Side-chain recognition between an antibody Fv and a Weiservirinae AAA-ATPase

The target is an AAA-ATPase from Weiservirinae, and the sequence shown may be a single domain of it. The site comprises a short stretch of helix, a strand near the C-terminus, and the proline-rich tail that follows. All structures and binding effects described here come from computation rather than measurement, and they may be mistaken.

Target sequence: MTGVAVVAARMDAAKTLARRLGLPVSRAFSARNVTTSVRGCVLDVVLLDEGVELSREVSEALQCAMLGSPSGGEVFRLRRVSLPPPF

Starting antibody Fv: VH: QVQLQQSGPRLVRPSQTLSLTCAISGDSVSSALSSWSWIRQSPSRGLEWLGRTYFDLEWHDDYAVSVKSRITVNPDTSRNQFTLQLNSVTPEDTALYYCARAPGFIQPEGDPRVYWGQGTLVTVSS VL: QSALTQPASVSGSPGQSITISCTGTSSDIGRYNEVSWYQQHPDKAPKVLLYEVSRQASGVSSRFSGSKSGNTASLTISGLQAEDQADYHCSSRASPTDVVFGGGTKLTVL

Backbone model:
């Protein structure tokens, strides 16, 4: 997964989520700092932690980063679960 | 887009091991977003979930109580597939066996995107 | 065993509404909000219709709706059509790790 950003409300939650996904912590961002941190990046995928709300500014910054992607990028909202996978 | 292709024998003798394979395309067996299950269907018992394997920092397996002593579900990352082994079969294990992809422990909101294989009818008989 | 109980068969006429019940226990349907419904036509694999009790899978008609009360989940099909003739299965989480299915219901459209 090249060009991936993991976004959560807090940086520690974003790092934890990145590690569970098998991604480097350099792909983890908080909703408050992501606009600055993704400047000049090309994003193919944005993974949003459960319950995170993005301001218009943050959403536009992520959309700009995704415009550089050949696919146009995609945003997935994730849910945190405490139980084994459903069926 | 995800496709599951099953293979394996259709006839198994009592006391032997039933072995089936499910090959995956359009996804990875090691994806943290997916889990991999075996389900069987018979006229007398309907659908039965047998077990699953999935990756969350390490490999995990969950098995239905009814078969837990006899079942193994194994991922094979090199071939991008997963297998079912059910030991010591009896005629009561005769069923249509399905493999399936379902969400993993990290779950995108929305449609769970459950995909099923084509099914393999396995008869356990002398 | 926490197998879920469904009626063996139900029938209805085109345009009518029918409801299929799925009864479990306080340890499965009563405990978790993870009831799913599957439609299965002859010689085909099941197809998910609803998940998390009432949420529709992609591409599934709004004629299919789901609910639960206590230990019983319900699938309602409104505006019954000939192609709705199929087997219907419910499932629920039954423990932290286990999933159980109902016995299935054959819907006949008369």
């Amino acid at each position: 997964m090249t060009g991936v950003a993991v976004v959560a409300a807090r940086m520690d939650a974003a790092k934890t989520l990145a590690r569970r996904l098998g991604l480097p912590v350099s792909r983890a961002f908080s909703a408050r700092n992501v606009t600055t941190s993704v400047r000049g990046c090309v994003l193919d995928v944005v993974l949003l932690d459960e319950g995170v709300e993005l301001s218009r500014e943050v959403s536009e910054a992520l959309q700009c980063a995704m415009l550089g992607s050949p696919s146009g990028g995609e945003v997935f909202r994730l849910r945190r679960v405490s139980l084994p996978p459903p069926f | 887009q995800v496709q599951l292709q099953q293979s394996g024998p259709r006839l198994v003798r009592p006391s032997q091991t039933l072995s089936l394979t499910c090959a995956i395309s359009g996804d990875s067996v090691s994806s943290a977003l997916s889990s991999w299950s075996w389900i069987r269907q018979s006229p007398s018992r309907g659908l039965e979930w047998l077990g699953r394997t999935y990756f969350d920092l390490e490999w995990h397996d969950d098995y239905a109580v009814s078969v837990k002593s006899r079942i193994t579900v194994n991922p094979d990352t090199s071939r991008n597939q997963f297998t079912l082994q059910l030991n010591s079969v009896t005629p009561e294990d005769t069923a249509l066996y399905y493999c399936a992809r379902a969400p993993g422990f990290i779950q995108p909101e929305g449609d769970p995107r459950v995909y099923w294989g084509q099914g393999t009818l396995v008869t356990v008989s002398s | 065993q926490s197998a879920l109980t469904q009626p063996a068969s139900v029938s209805g006429s085109p345009g009518q509404s029918i409801t299929i019940s799925c009864t479990g226990t306080s340890s499965d349907i009563g405990r978790y909000n993870e009831v799913s419904w599957y439609q299965q036509h002859p010689d085909k694999a099941p197809k998910v219709l609803l998940y998390e009790v009432s949420r529709q899978a992609s591409g599934v008609s709004s004629r299919f709706s789901g609910s639960k009360s206590g230990n019983t989940a319900s699938l309602t099909i409104s505006g019954l059509q000939a192609e709705d003739q199929a087997d219907y299965h419910c499932s629920s989480r039954a423990s932290p790790t286990d999933v159980v299915f109902g016995g299935g219901t054959k819907l006949t459209v008369l």

Residues are numbered sequentially along each chain, not by an antibody convention. In the starting model, CDR-H3 pairs through backbone hydrogen bonds with the target strand at R77 and R79, and all three heavy-chain CDRs meet the target helix around R20 and L21. The tail runs between the variable domains, where the target's terminal F87 lies among hydrophobic residues of both chains. Each trial modifies the best design so far, the incumbent, and is compared with it.

1. Heavy-chain D56->W gives a poorer predicted binder. The aspartate, in CDR-H2, forms a salt bridge with target R20, whereas the tryptophan variant cannot be placed reliably on the target. Lost charge pairing and added bulk are both plausible causes, and this replacement does not separate them.

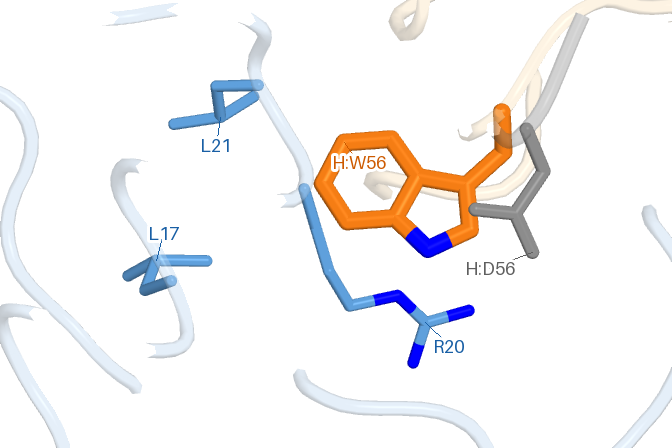
Heavy-chain D56->W is overlaid on the earlier pose near target L17, R20 and L21, with the old side chain gray, the new one orange and the target residues blue. Dashes in these pictures mark polar contacts in a single prediction; the text follows the consensus of the predictions, so the two can differ.

2. With heavy-chain G104->R, predicted affinity falls. This CDR-H3 glycine only grazes target P85, and the arginine variant has no dependable binding geometry. There may be too little room for a long side chain, or the loop may need a backbone conformation that glycine adopts more easily than other residues.

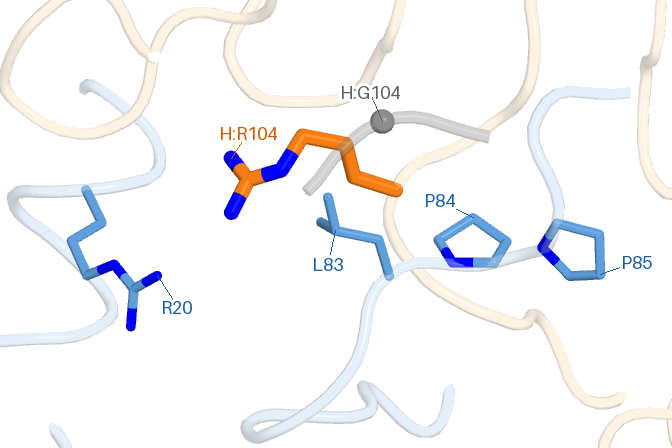
Heavy-chain G104->R is shown with target R20, L83, P84 and P85.

3. Heavy-chain I106->D has a strongly negative predicted effect. From CDR-H3, the isoleucine rests against target R20, L21 and L78, spanning helix and strand. The variant's pose is uncertain, but a carboxylate here would probably have to shed water beside two leucines, a cost that the nearby arginine seems unable to repay.

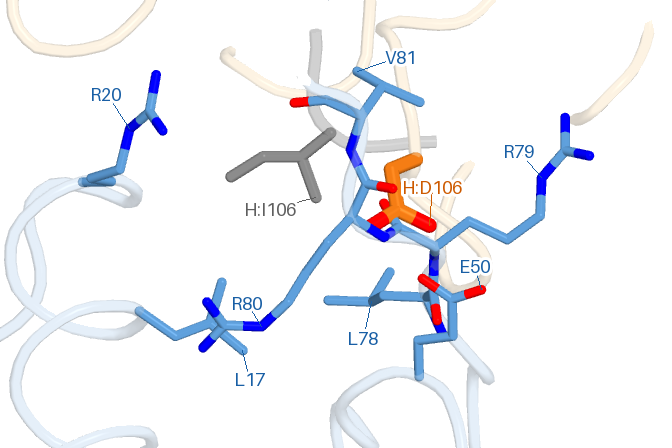
Heavy-chain I106->D is overlaid on the earlier pose among target residues including L17, R20, L78 and R80.

4. Heavy-chain G104->E is inferior by the score. The glycine's marginal contact with target P85 again gives way to a complex that cannot be modelled with confidence. Since long side chains of either charge fare poorly, size or backbone geometry is a likelier explanation than the sign of the charge. The starting design remains the incumbent.

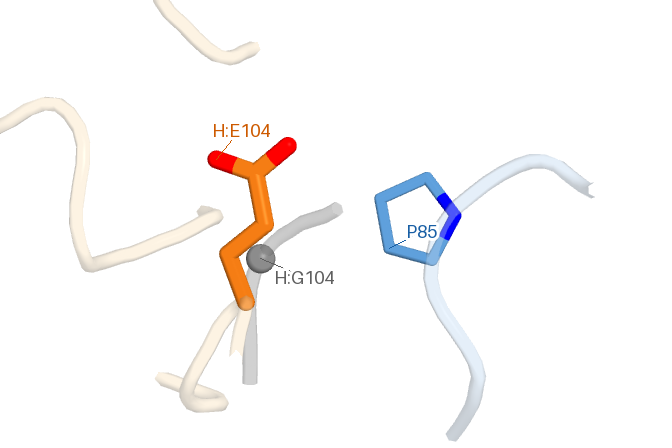
Heavy-chain G104->E is overlaid on the earlier pose beside target P85.

5. Heavy-chain P112->Y yields a better predicted binder. The CDR-H3 proline has no persistent contact with the target, while the tyrosine lies against target P85. Aromatic faces associate well with proline rings, so this added contact is a reasonable source of the gain, although removing proline may also relax the loop. The variant becomes the incumbent.

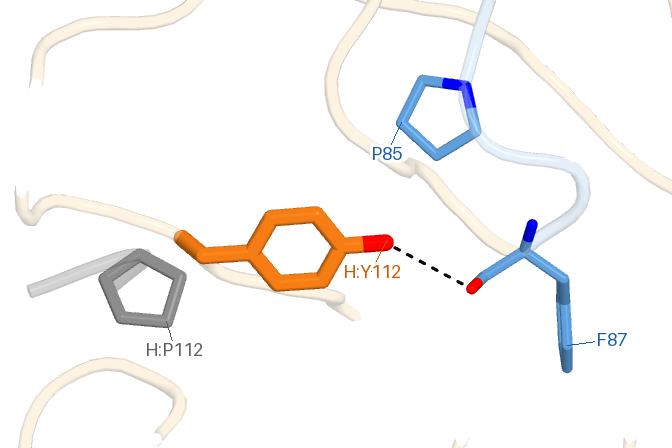
Heavy-chain P112->Y is shown with target P85 and F87.

6. The predicted effect of heavy-chain Q107->E is negative. Both residues make a backbone hydrogen bond from CDR-H3 to target R79, but the glutamine's additional hydrogen bond to that arginine becomes a salt bridge, and heavy-chain E109 gains contact with it too. These contacts do not explain the decline. One possibility is that another carboxylate costs more to desolvate than it returns, since light-chain E52 already offers the arginine a countercharge.

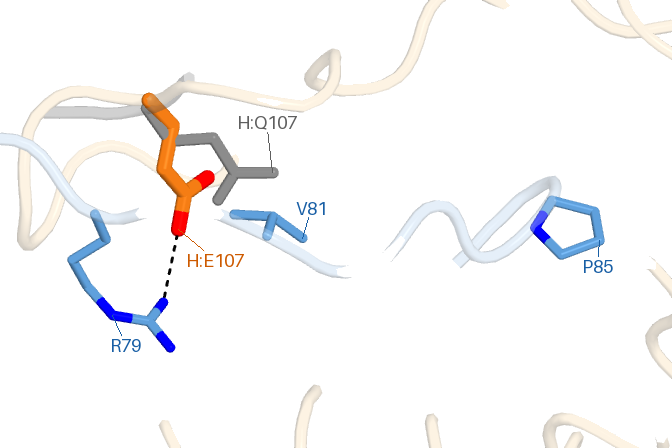
Heavy-chain Q107->E appears with target R79, V81 and P85.

7. Predicted affinity falls with heavy-chain I106->M. In the incumbent the isoleucine meets target L21 and L78; methionine keeps these partners and also reaches target L17 and R80. A wider reach need not mean a better fit. Taken with the aspartate result, this suggests a preference for a compact, branched hydrophobe, which gives up less freedom on binding than flexible methionine does.

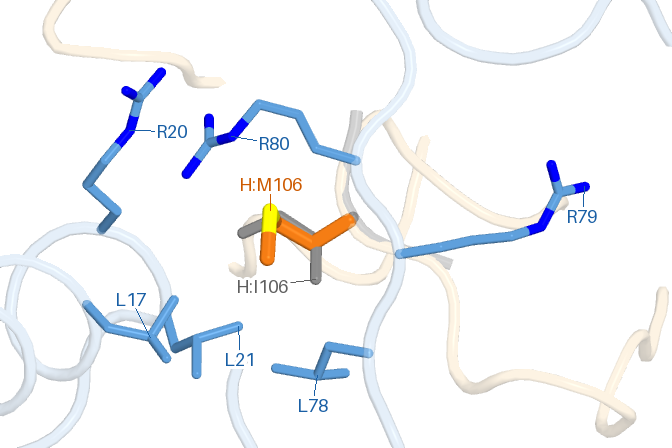
Heavy-chain I106->M is shown among target L17, R20, L21, L78, R79 and R80.

8. Heavy-chain V114->D leaves predicted affinity about the same. The valine, late in CDR-H3, brushes target F87, and the aspartate makes no lasting target contact. The contrast with heavy-chain position 106 suggests that the cost of introducing a charge depends on how closely the original hydrophobe engages the target. Valine is retained.

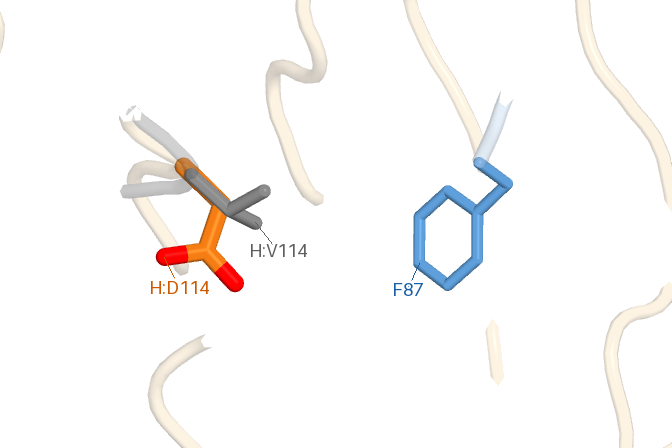
Heavy-chain V114->D is drawn beside target F87.

9. Heavy-chain Y112->F is roughly level with the incumbent by the score. Phenylalanine sits against target P85 as tyrosine does, and elsewhere heavy-chain R52 gains a hydrogen bond to the backbone of target P84. Because the replacement removes only the hydroxyl, the ring appears to be the useful part of this side chain. The incumbent keeps tyrosine.

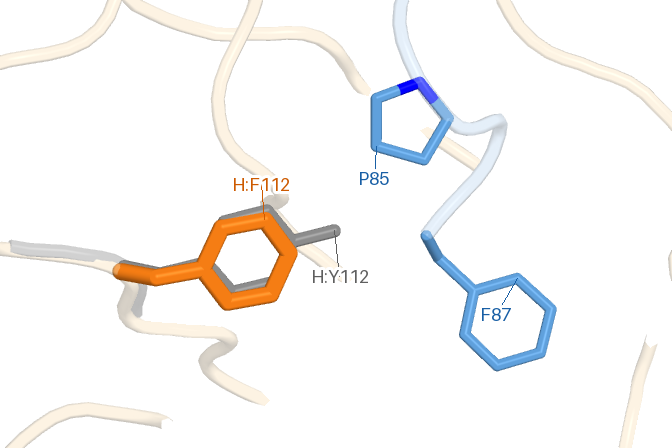
Heavy-chain Y112->F appears with target P85 and F87.

10. Heavy-chain P103->E makes a poorer predicted binder and is set aside. Either residue at this CDR-H3 position has only glancing contact with target P85, so the contacts offer no explanation. Proline restricts the backbone and may help, together with the adjacent glycine, to shape the loop as it approaches the target strand.

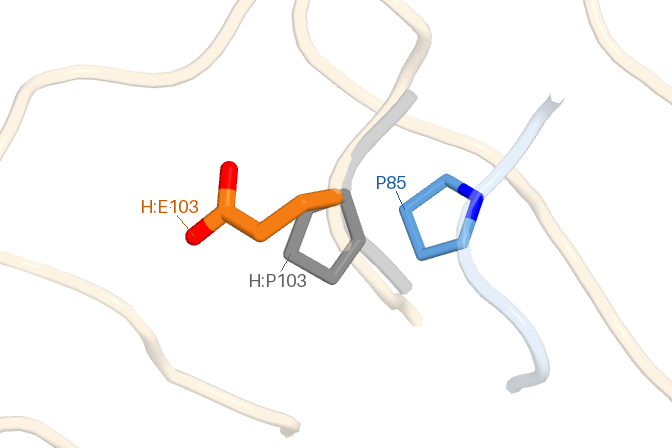
Heavy-chain P103->E is drawn beside target P85.

11. With light-chain R93->Y, predicted affinity rises. The CDR-L3 arginine contacts target L83 and P86 and hydrogen-bonds to the backbone of P84; in this model, tyrosine preserves all but the P86 contact. The heavy chain also adjusts around the tail. Its S37 exchanges contact with target F87 for a hydrogen bond to the P86 backbone, and its W49 gains contact with that same proline. Heavy-chain R52 shifts its hydrogen bond from the backbone of target P85 to that of P84, while heavy-chain Y54 loses touch with target P84. An uncharged ring that still donates a hydrogen bond may suit this nonpolar segment better, though the benefit could also lie in the wider rearrangement. The replacement is carried forward.

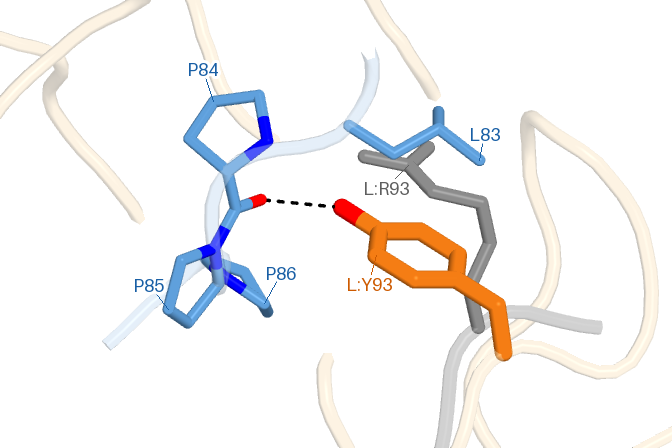
Light-chain R93->Y is shown with target L83, P84, P85 and P86.

12. Heavy-chain P108->I is far superior by the score. The proline only skims target F76, R77 and L78, whereas isoleucine settles against F76. The position lies between heavy-chain Q107 and E109, whose backbones pair with the target strand. Isoleucine favors an extended backbone and proline tends to disrupt one, so the large gain may combine hydrophobic contact with better strand geometry. This variant is the new incumbent.

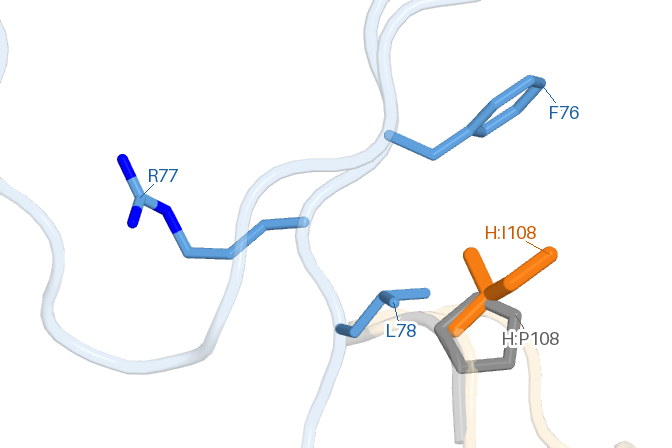
Heavy-chain P108->I appears alongside target F76, R77 and L78.

13. Heavy-chain A32->Q has a negative predicted effect. The CDR-H1 alanine touches target L21, and glutamine extends the contact to target R20, which does not by itself account for the loss. A methyl group may fit beside the leucine at less cost than a longer, polar side chain. Alanine stays.

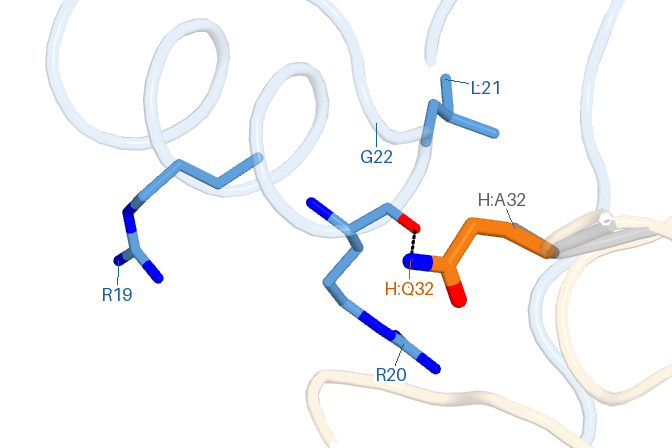
Heavy-chain A32->Q is shown with target R19, R20, L21 and G22.

14. Heavy-chain Y112->F, now made in the incumbent carrying light-chain Y93 and heavy-chain I108, has an essentially neutral predicted effect. Both rings meet target P85. The hydrogen bond from heavy-chain R52 to the backbone of target P84, gained in trial 9, is lost here. Neither that bond nor the tyrosine hydroxyl seems decisive, and tyrosine remains in place.

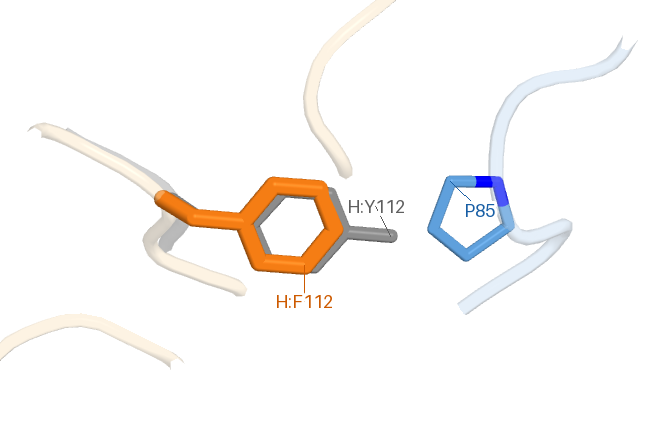
Heavy-chain Y112->F is drawn beside target P85.

15. Light-chain E52->A gives a comparable predicted binder. The CDR-L2 glutamate forms a salt bridge with target R79, while alanine has no sustained target contact; elsewhere, light-chain E34 comes against target P85. The salt bridge may be worth little once desolvation is paid for, or the new contact may offset its loss. The incumbent retains glutamate.

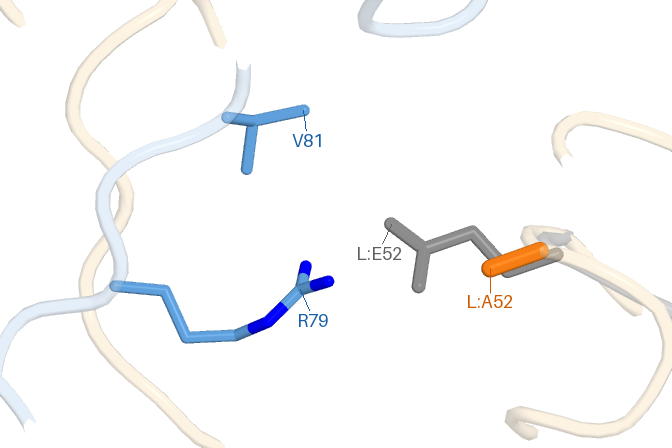
Light-chain E52->A appears with target R79 and V81.

16. Predicted affinity holds about steady with heavy-chain L33->Y. The CDR-H1 leucine lies just within reach of target L21, and tyrosine makes fuller contact with it. Added surface at this part of the helix brings no evident benefit, so the replacement is not adopted.

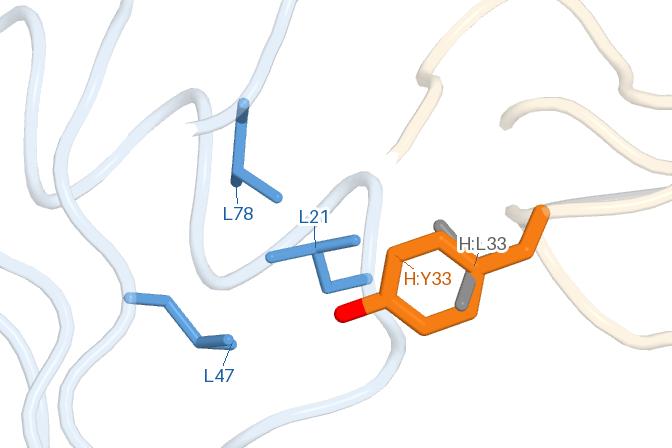
Heavy-chain L33->Y is shown with target L21, L47 and L78.

The best design overall is the incumbent from trial 12, which carries heavy-chain P108->I + heavy-chain P112->Y + light-chain R93->Y. It is a far better predicted binder than the starting Fv, and its interface is modelled with confidence.

Final antibody Fv: VH: QVQLQQSGPRLVRPSQTLSLTCAISGDSVSSALSSWSWIRQSPSRGLEWLGRTYFDLEWHDDYAVSVKSRITVNPDTSRNQFTLQLNSVTPEDTALYYCARAPGFIQIEGDYRVYWGQGTLVTVSS VL: QSALTQPASVSGSPGQSITISCTGTSSDIGRYNEVSWYQQHPDKAPKVLLYEVSRQASGVSSRFSGSKSGNTASLTISGLQAEDQADYHCSSYASPTDVVFGGGTKLTVL

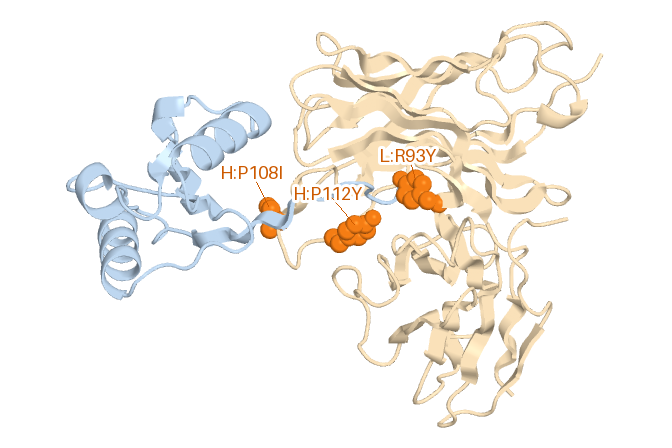
The whole final complex is shown with the target pale blue, the binder pale orange and the side chains that differ from the start as orange spheres.

Against this target, the predictions favor a CDR-H3 that runs along the strand, with the backbones of heavy-chain F105, Q107 and E109 bonded to target V81, R79 and R77, respectively. Between them, branched hydrophobes are preferred: heavy-chain I106 against target R20, L21 and L78, and heavy-chain I108 against target F76. At the helix, the preferred residues are a small heavy-chain A32 beside target L21 and an acidic heavy-chain D56 opposite target R20.

Along the tail, the predictions favor aromatic rings. Tyrosine or phenylalanine serves at heavy-chain position 112 against target P85, and light-chain Y93 meets target L83, P84 and P86 in the final model. Target F87 is surrounded by heavy-chain I39, W49, V114 and W116 and light-chain Y38 and F101, although of these only the valine is varied, with little effect.

The changes to avoid, by the same predictions, are aspartate above all at heavy-chain position 106 and also methionine there, long charged residues in place of heavy-chain P103 or G104, glutamine at heavy-chain position 32, and tryptophan at heavy-chain position 56. Charge pairing with target R79 appears to offer little: neutral glutamine is preferred to glutamate at heavy-chain position 107, and the salt bridge from light-chain E52 can be removed with hardly any change in predicted affinity.